# Fitting a helical minibinder to a Wphvirus ssDNA binding protein

On the single-stranded DNA binding protein of Wphvirus, a group of β-strands and their adjoining loops forms a surface rich in aspartate and glutamate, with a tryptophan and other nonpolar residues set among the charges. A 64-residue minibinder covers this surface with its first and third helices.

Target sequence: MLQIVDNENNEGTLTITDAGDRLKFKVSDNNTDEQYSIKLGYKKLKKLSDKLTAFLNADESDIEDGTSIIIEKKTKFLEVEISYVDLGFVVGTMDGSRQGDWEVLTVQHHHIESIVKEIDDKLISLEEDLLNV

Starting binder sequence: MERVRRQAYRLLRRLKRQAKAGADADDVRRQFDDFIRRVSGDASEGMLAYIRRLFLFLVMRYYQ

Predicted complex (target, then binder):
């Protein structure tokens, strides 16, 4: 489990937990306890890790503020908005009677390193499971 | 330091609370438009597009 709190505003929390063959990303509003979560499997985790790793390795001059990584499922989405100084995480829903809603937080550059490690550890575990079949 | 993202998140959460309480859609839209106008000189087009996307989800959720 990884937990990241937006320390500057103390308004949101990102929680990453193991969910069987997937990893669960949850963003909560610390004031209202509203929260949204999305579970990502191997393919989407790999995509997210690759894009976040590319950001971590990018030269400062190559980073365009407001670039987004968008991971969509049928009723849920995760979006990471990239800027040079920090990143925004959004998790939300888009389905029928619940319509679209979301929660957000800002994370720092060093938080992205921890997030990528959490994802990569899960990817390794999933790859090991495939080999043991 | 970047302040636009934090200001936007604070506003969007406030507008979400207003929408959940039944605020008039035109009032919510006006507040958002005023914010965009206020920060447009300090934010990239990508940042503004991102903030507008979050607002569109709010509108679709509470006013559609």
């Amino acid at each position: 489990m990884l937990q990241i709190v937006d320390n500057e505003n103390n308004e949101g929390t990102l929680t990453i937990t193991d969910a069987g063959d997937r990893l669960k990303f949850k963003v909560s509003d610390n004031n209202t306890d509203e929260q949204y979560s999305i579970k990502l499997g191997y393919k989407k985790l790999k995509k997210l890790s690759d894009k976040l790793t590319a950001f971590l390795n990018a030269d400062e001059s190559d980073i365009e503020d407001g670039t987004s990584i968008i991971i969509e499922k049928k009723t849920k989405f995760l979006e990471v908005e990239i800027s040079y100084v920090d990143l925004g995480f959004v998790v939300g829903t888009m389905d029928g009677s619940r319509q679209g809603d979301w929660e957000v937080l800002t994370v720092q550059h060093h938080h992205i390193e921890s997030i990528v490690k959490e994802i990569d550890d899960k990817l390794i575990s999933l790859e090991e499971d495939l080999l043991n079949v | 330091m970047e302040r636009v993202r934090r200001q936007a998140y604070r506003l969007l959460r406030r507008l979400k609370r207003q929408a959940k309480a039944g605020a008039d859609a035109d009032d919510v839209r006006r507040q958002f438009d005023d914010f965009i106008r206020r920060v447009s000189g300090d934010a990239s087009e990508g940042m503004l597009a991102y903030i507008r996307r979050l607002f569109l989800f709010l509108v679709m959720r509470y006013y559609q």

Binder helix 1 runs from target E81 and D86, past V104, toward E103 and E34. Helix 3 passes from target E79 toward the stretch between R98 and D101, and both helices touch target W102.

All structures and effects described here come from a computational model: they are plausible predictions that no experiment has checked. Each step is compared with the reference, the best design so far, which is initially the starting binder.

## Step 1: F57I

Binder F57, on helix 3, rests against the target aromatics F77 and W102. Replacing it with isoleucine is predicted to be neutral, so the reference stays. I57 keeps both partners and also touches target G100 and D101, which suggests that an aromatic ring is not required here.

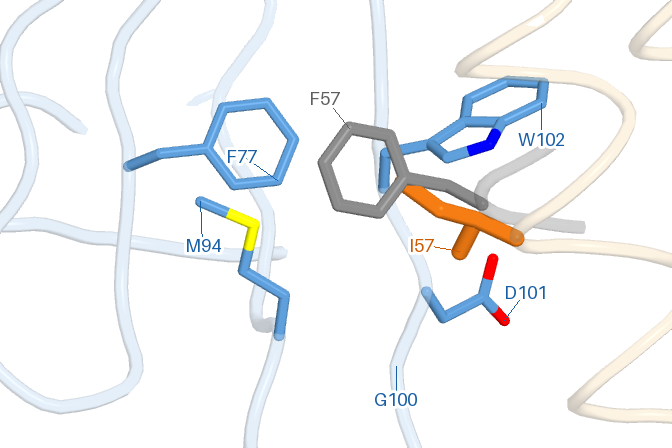
F57I, with the old side chain in gray, the new one in orange and target residues, including F77, G100, D101 and W102, in blue. Throughout, dashed lines are the polar contacts of just the one model drawn; some don't hold up in repeat predictions, and the text doesn't count them.

## Step 2: K16F

On helix 1, binder K16 forms salt bridges with target E34, D101 and E103, lies against W102 and hydrogen-bonds to its backbone. The phenylalanine variant ranks worse and is set aside. It cannot be placed reliably on the target, but a likely cause is that an uncharged ring can replace neither the salt bridges nor the hydrogen bond.

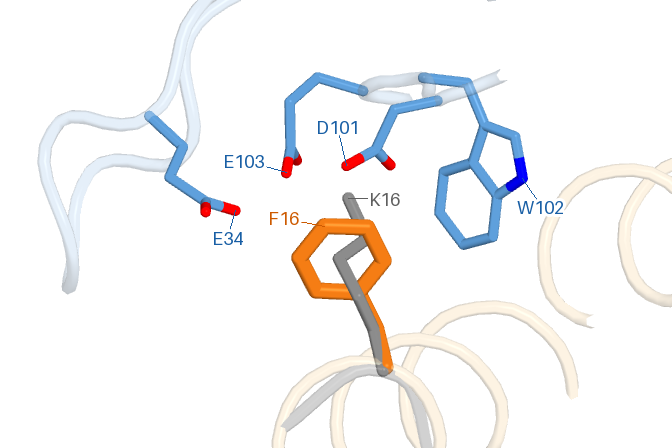
K16F laid onto the reference pose, beside target E34, D101, W102 and E103.

## Step 3: F57G and Y62K

Two aromatic residues on helix 3 change together: F57, which touches target F77 and W102, and Y62, which contacts and hydrogen-bonds to target D101. Predicted binding is weaker, and neither mutation is kept. The variant's pose is uncertain. Glycine may loosen the helix, or lysine may be a poor substitute for tyrosine, but this step cannot separate the two effects.

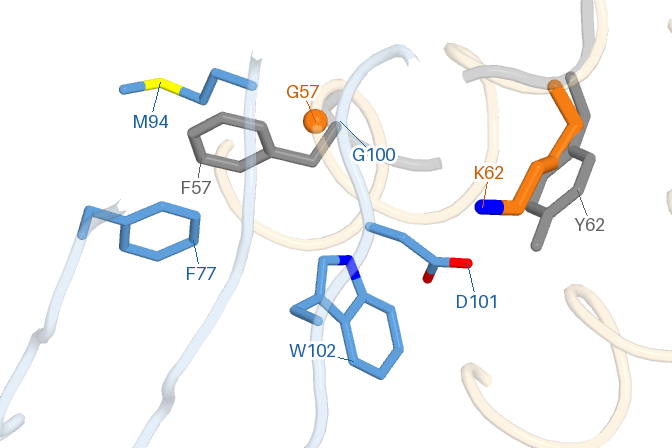
F57G and Y62K laid onto the reference pose, near target F77, D101 and W102.

## Step 4: R61Q

Near the end of helix 3, binder R61 lies along target R98, Q99, G100 and D101. Glutamine here underperforms in silico, leaving the reference unchanged. No dependable pose emerges, so the contacts do not explain the loss.

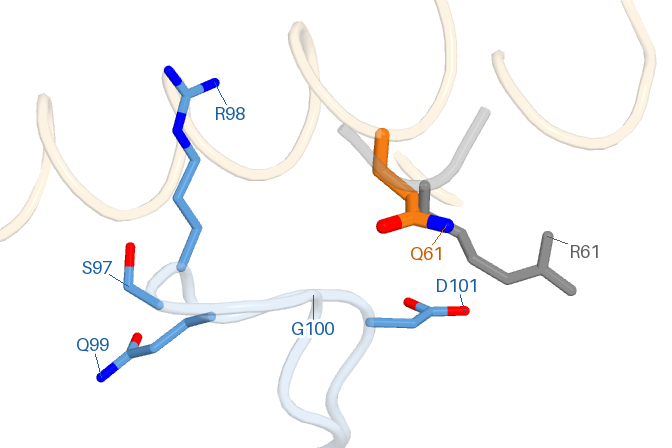
R61Q beside the target segment from S97 to D101.

## Step 5: K16H

Histidine now replaces binder K16, the lysine that pairs with target E34, D101 and E103 and bonds to the W102 backbone. The mutation is predicted to be deleterious and is dropped. Its new contacts are uncertain. Histidine is shorter than lysine and mostly uncharged at neutral pH, so, like phenylalanine, it probably leaves this acidic cluster without a countercharge.

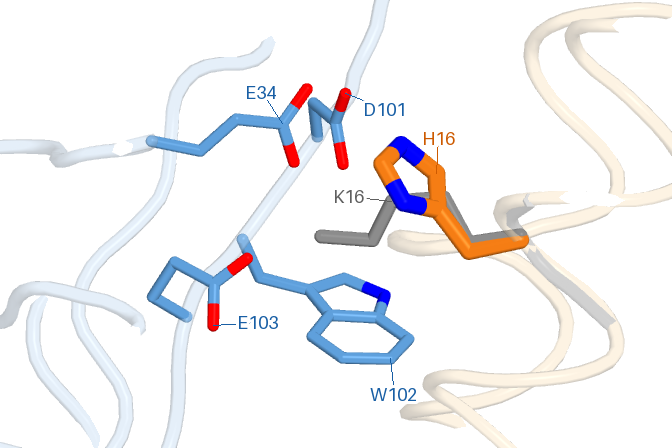
K16H laid onto the reference pose, among target E34, D101, W102 and E103.

## Step 6: K20Y

One turn farther along helix 1, binder K20 leans against target E34 and forms a salt bridge with it. Tyrosine brings a predicted loss, so lysine remains. The model offers no trustworthy placement, although removing a positive charge beside a glutamate is a reasonable explanation.

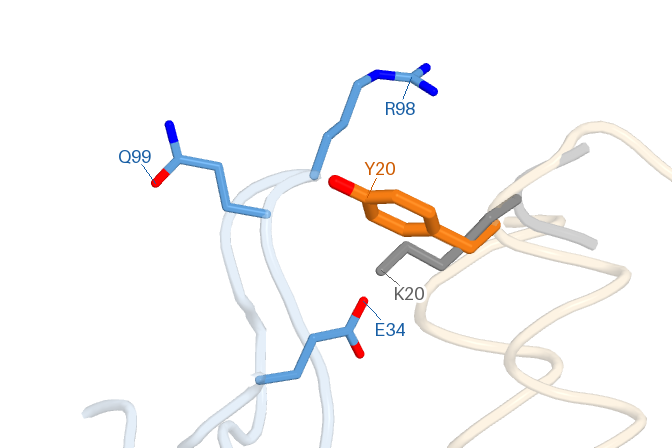
K20Y with target E34, R98 and Q99.

## Step 7: F57L

Leucine takes the place of binder F57, whose ring meets target F77 and W102. The variant ranks about level with the reference and is not adopted. Its contacts cannot be assigned with confidence, but the result agrees with F57I: an aliphatic side chain appears to serve as well as the ring.

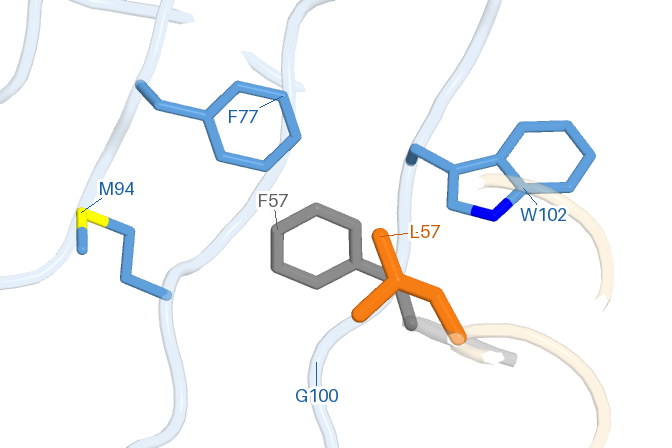
F57L with target F77, M94, G100 and W102.

## Step 8: M1I

Binder M1 sits in the N-terminal loop and makes no lasting contact with the target. Isoleucine leaves predicted binding essentially unchanged, and the reference stands. The variant has no well-defined pose, though little effect is expected from exchanging nonpolar residues at a free chain end.

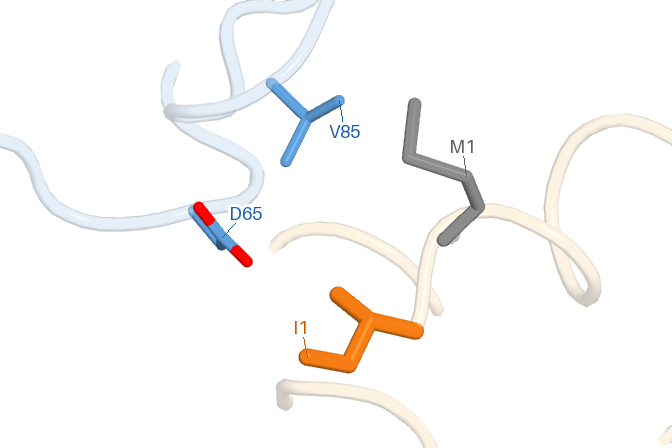
M1I laid onto the reference pose, with target D65 and V85.

## Step 9: Y9F

Binder Y9, on helix 1, covers target G88, V104 and L105. Removing its hydroxyl group is predicted to be neutral, so tyrosine is retained. F9 covers the same patch and adds target N10. Elsewhere, binder R13 also reaches target N10, and binder Q64 hydrogen-bonds to target Q99. The ring, which both residues share, probably does most of the work.

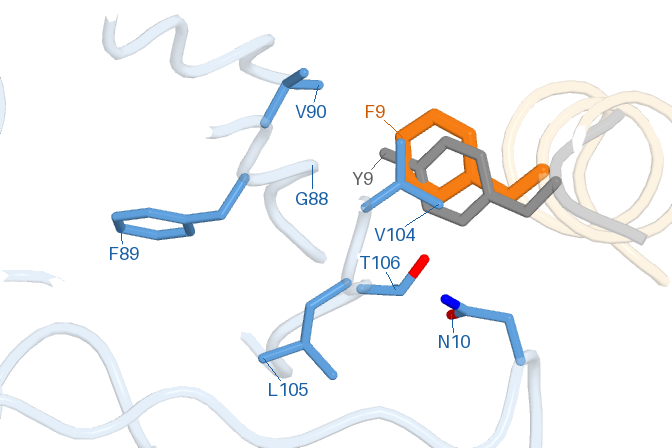
Y9F with target N10, G88, V104 and L105.

## Step 10: K20R

This mutation puts arginine in place of binder K20, the salt-bridge partner of target E34. The ranking hardly moves, and the reference is kept. R20 preserves that pairing and adds a salt bridge to target D101, while binder R6 gains contact with target T106. Taken with K20Y, this suggests that positive charge matters more than which basic residue supplies it.

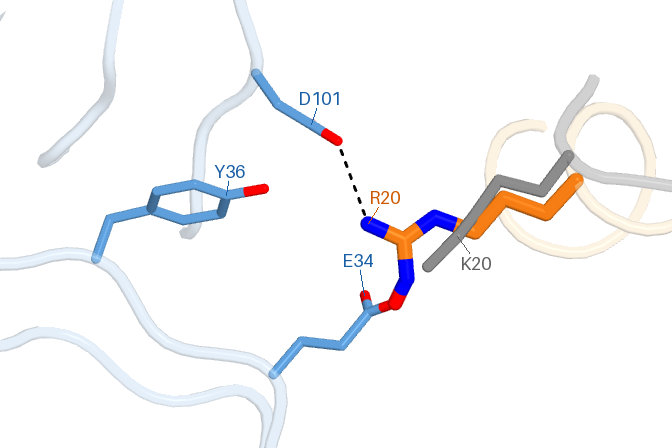
K20R with target E34, Y36 and D101.

## Step 11: R13N

From the middle of helix 1, binder R13 forms salt bridges with target D29 and E103 and a hydrogen bond to the V104 backbone. With asparagine, predicted binding is weaker, and the variant is discarded. Its pose is unresolved, but a short, neutral amide presumably lacks both the reach and the charge to engage these carboxylates.

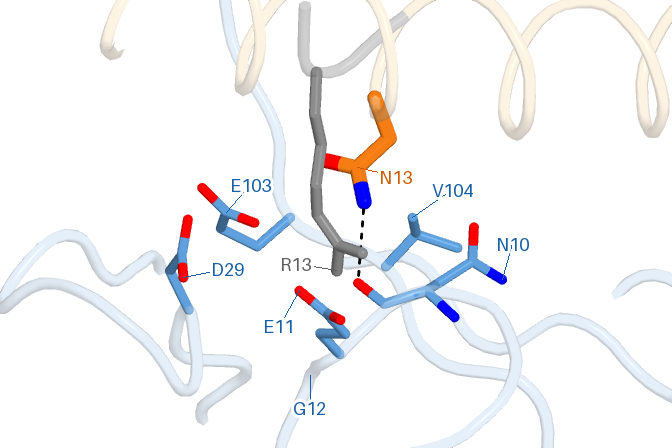
R13N with target N10, D29, E103 and V104.

## Step 12: R6S

Binder R6, early in helix 1, touches the target loop residue N9. Serine gives neither a predicted gain nor a loss and is not carried forward. S6 hydrogen-bonds to target N9, while binder S44 loses its bond to the target D65 backbone and binder L54 loses contact with target V90. These changes may roughly cancel.

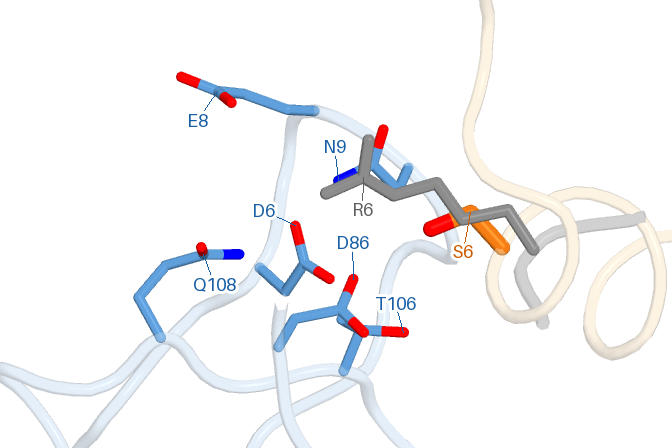
R6S with target D6, E8, N9 and T106.

## Step 13: R13K

Lysine replaces binder R13, which pairs with target D29 and E103 and bonds to the V104 backbone. The variant ranks far better and becomes the reference.

K13 keeps the salt bridges, but its backbone hydrogen bond goes to target N10 instead of V104. Binder R6 also gains contact with target T106. Alongside R13N, this suggests that the site needs a positive charge and accommodates a compact ammonium group better than a broad guanidinium. Even a conservative substitution can have a large predicted effect.

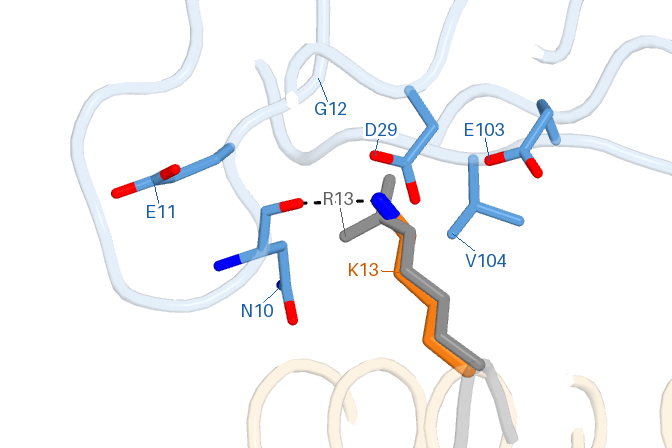
R13K with target N10, D29, E103 and V104.

## Step 14: R3T and M60V

Binder R3, in the N-terminal loop, forms a salt bridge with target D65 and touches V85. Binder M60, on helix 3, only grazes target S97, R98 and Q99. With threonine and valine in their respective places, the design outperforms the reference in silico, and both mutations are carried forward.

T3 merely brushes target V85 and D86, while V60 settles against target R98. Binder R5 gains target T106 but loses its hydrogen bond to S83, and binder Y9 and L54 lose target N10 and V90, respectively. Closer packing at position 60 may help, but neither mutation is tested alone, so the gain belongs to the pair.

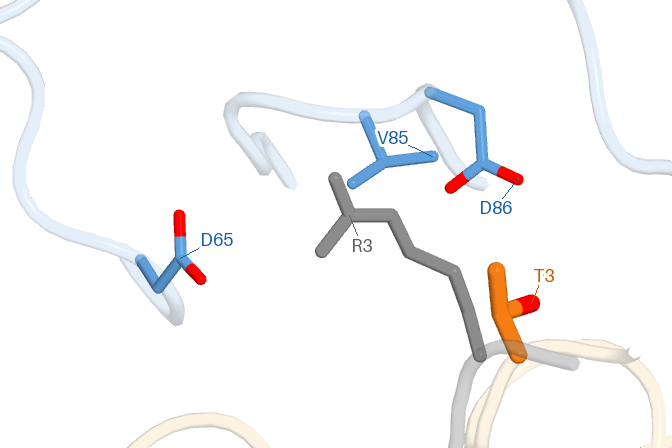
R3T with target D65, V85 and D86.

## Step 15: R61A

In the current reference, binder R61 touches target G100. Shortening it to alanine is predicted to be beneficial, and this variant becomes the reference.

A61 sits against target D101. Binder E2 now contacts target N9, and binder Y9 reaches target N10 and T106. In exchange, binder K13 loses its salt bridge to target E103, while binder K16 and M47 no longer rest against target W102 and E81, respectively. A small, helix-favoring residue may let this end of the helix seat more easily. Removing the charge is unlikely to be the whole explanation, since the larger, neutral glutamine ranks worse in step 4, albeit in a different background.

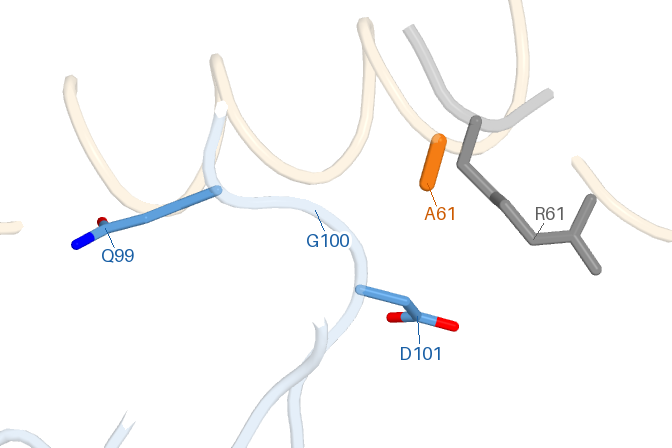
R61A with target Q99, G100 and D101.

## Step 16: F57S

Binder F57 now contacts target F77, Q99, G100 and W102. Serine produces a predicted gain and joins the reference.

S57 keeps target Q99 and G100 but gives up the aromatic partners. Binder A61 gains target G100, while binder E2 and Y9 lose contact with target N9 and N10, respectively. The neutral isoleucine and leucine variants already suggest that the ring is dispensable, and a smaller residue may let helix 3 fit more closely around target G100. The loss in step 3 does not contradict this, because glycine destabilizes helices and is accompanied there by Y62K.

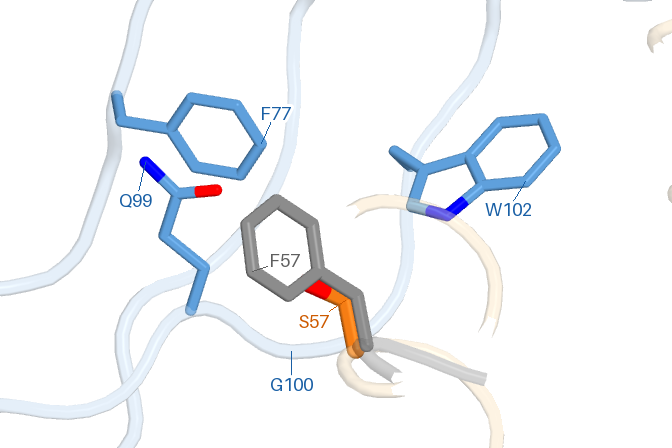
F57S with target F77, Q99, G100 and W102.

## Step 17: L54K

On helix 3, binder L54 lies against target W102 and hydrogen-bonds to it through its own backbone. The lysine variant ranks about the same, so leucine stays.

K54 preserves these interactions, touches target V90 and forms salt bridges with E79 and E81. Binder Y9 bonds to target E81, and binder K13 engages target E103 and the V104 backbone, but binder Y50 and A61 lose target E79 and G100, respectively. The cost of stripping water from the lysine may offset its new polar contacts.

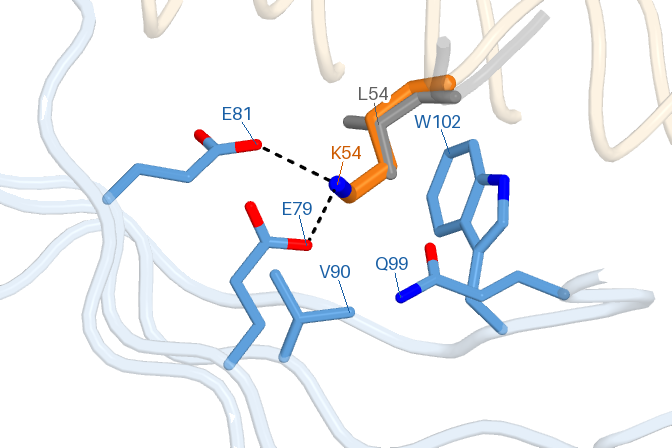
L54K with target E79, E81, V90 and W102.

## Step 18: L54F

Phenylalanine replaces the same binder leucine beside target W102. Predicted binding is far weaker, and the reference is retained.

F54 keeps the backbone hydrogen bond and touches target V90, Q99 and W102. Changes spread to the binder's N-terminal end, where T3, R5 and R6 gain target V85, E81 and N9, respectively. However, binder R5 loses target T106, and binder R6 loses both its salt bridge with target D6 and its contact with E8. The rigid ring may wedge the binder out of position in a way that leucine and flexible lysine do not.

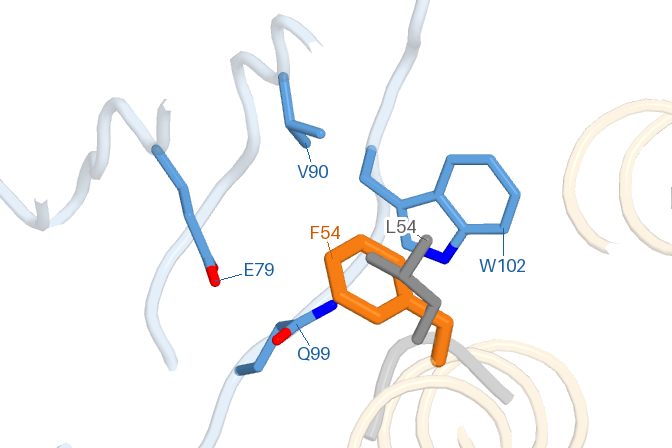
L54F with target E79, V90, Q99 and W102.

## The resulting design

The best design is the reference from step 16, carrying R3T, R13K, F57S, M60V and R61A. It ranks far better than the start, and its interface is predicted with confidence.

Final binder sequence: METVRRQAYRLLKRLKRQAKAGADADDVRRQFDDFIRRVSGDASEGMLAYIRRLFLSLVVAYYQ

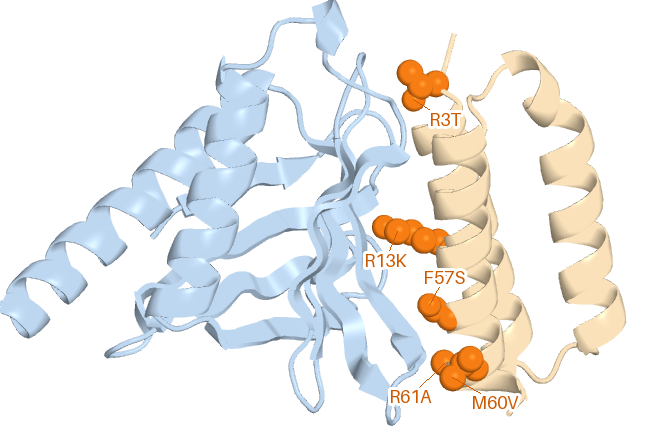
The final complex, with the target in pale blue, the binder in pale orange and the side chains that differ from the start as orange spheres.

## What this target wants from a binder

On helix 1, the predictions favor a row of positive charges. Binder K13 pairs with target D29, K16 with D101 and E103, and K20 with E34. Lysine is strongly preferred to arginine at position 13, whereas either serves at 20. Binder R5, never varied here, engages target E81 and D86. Binder R6 meets target D6, E8 and E11, although serine is tolerated in the starting background. Position 9 accepts tyrosine or phenylalanine over target V104 and L105.

Between the helices, binder L12, L54 and L58 surround target W102. Binder Y50 and R53 meet target E79, and Y62 hydrogen-bonds to target D101. Of these binder positions, only 54 is tested alone, and it accepts leucine or lysine. Facing target Q99 to D101, the predictions favor small residues, serine at 57 and alanine at 61, in a design that also carries T3 and V60.

The modelled results argue against uncharged replacements at binder positions 13, 16 and 20, glutamine at 61, the combination of F57G and Y62K, and especially phenylalanine at 54.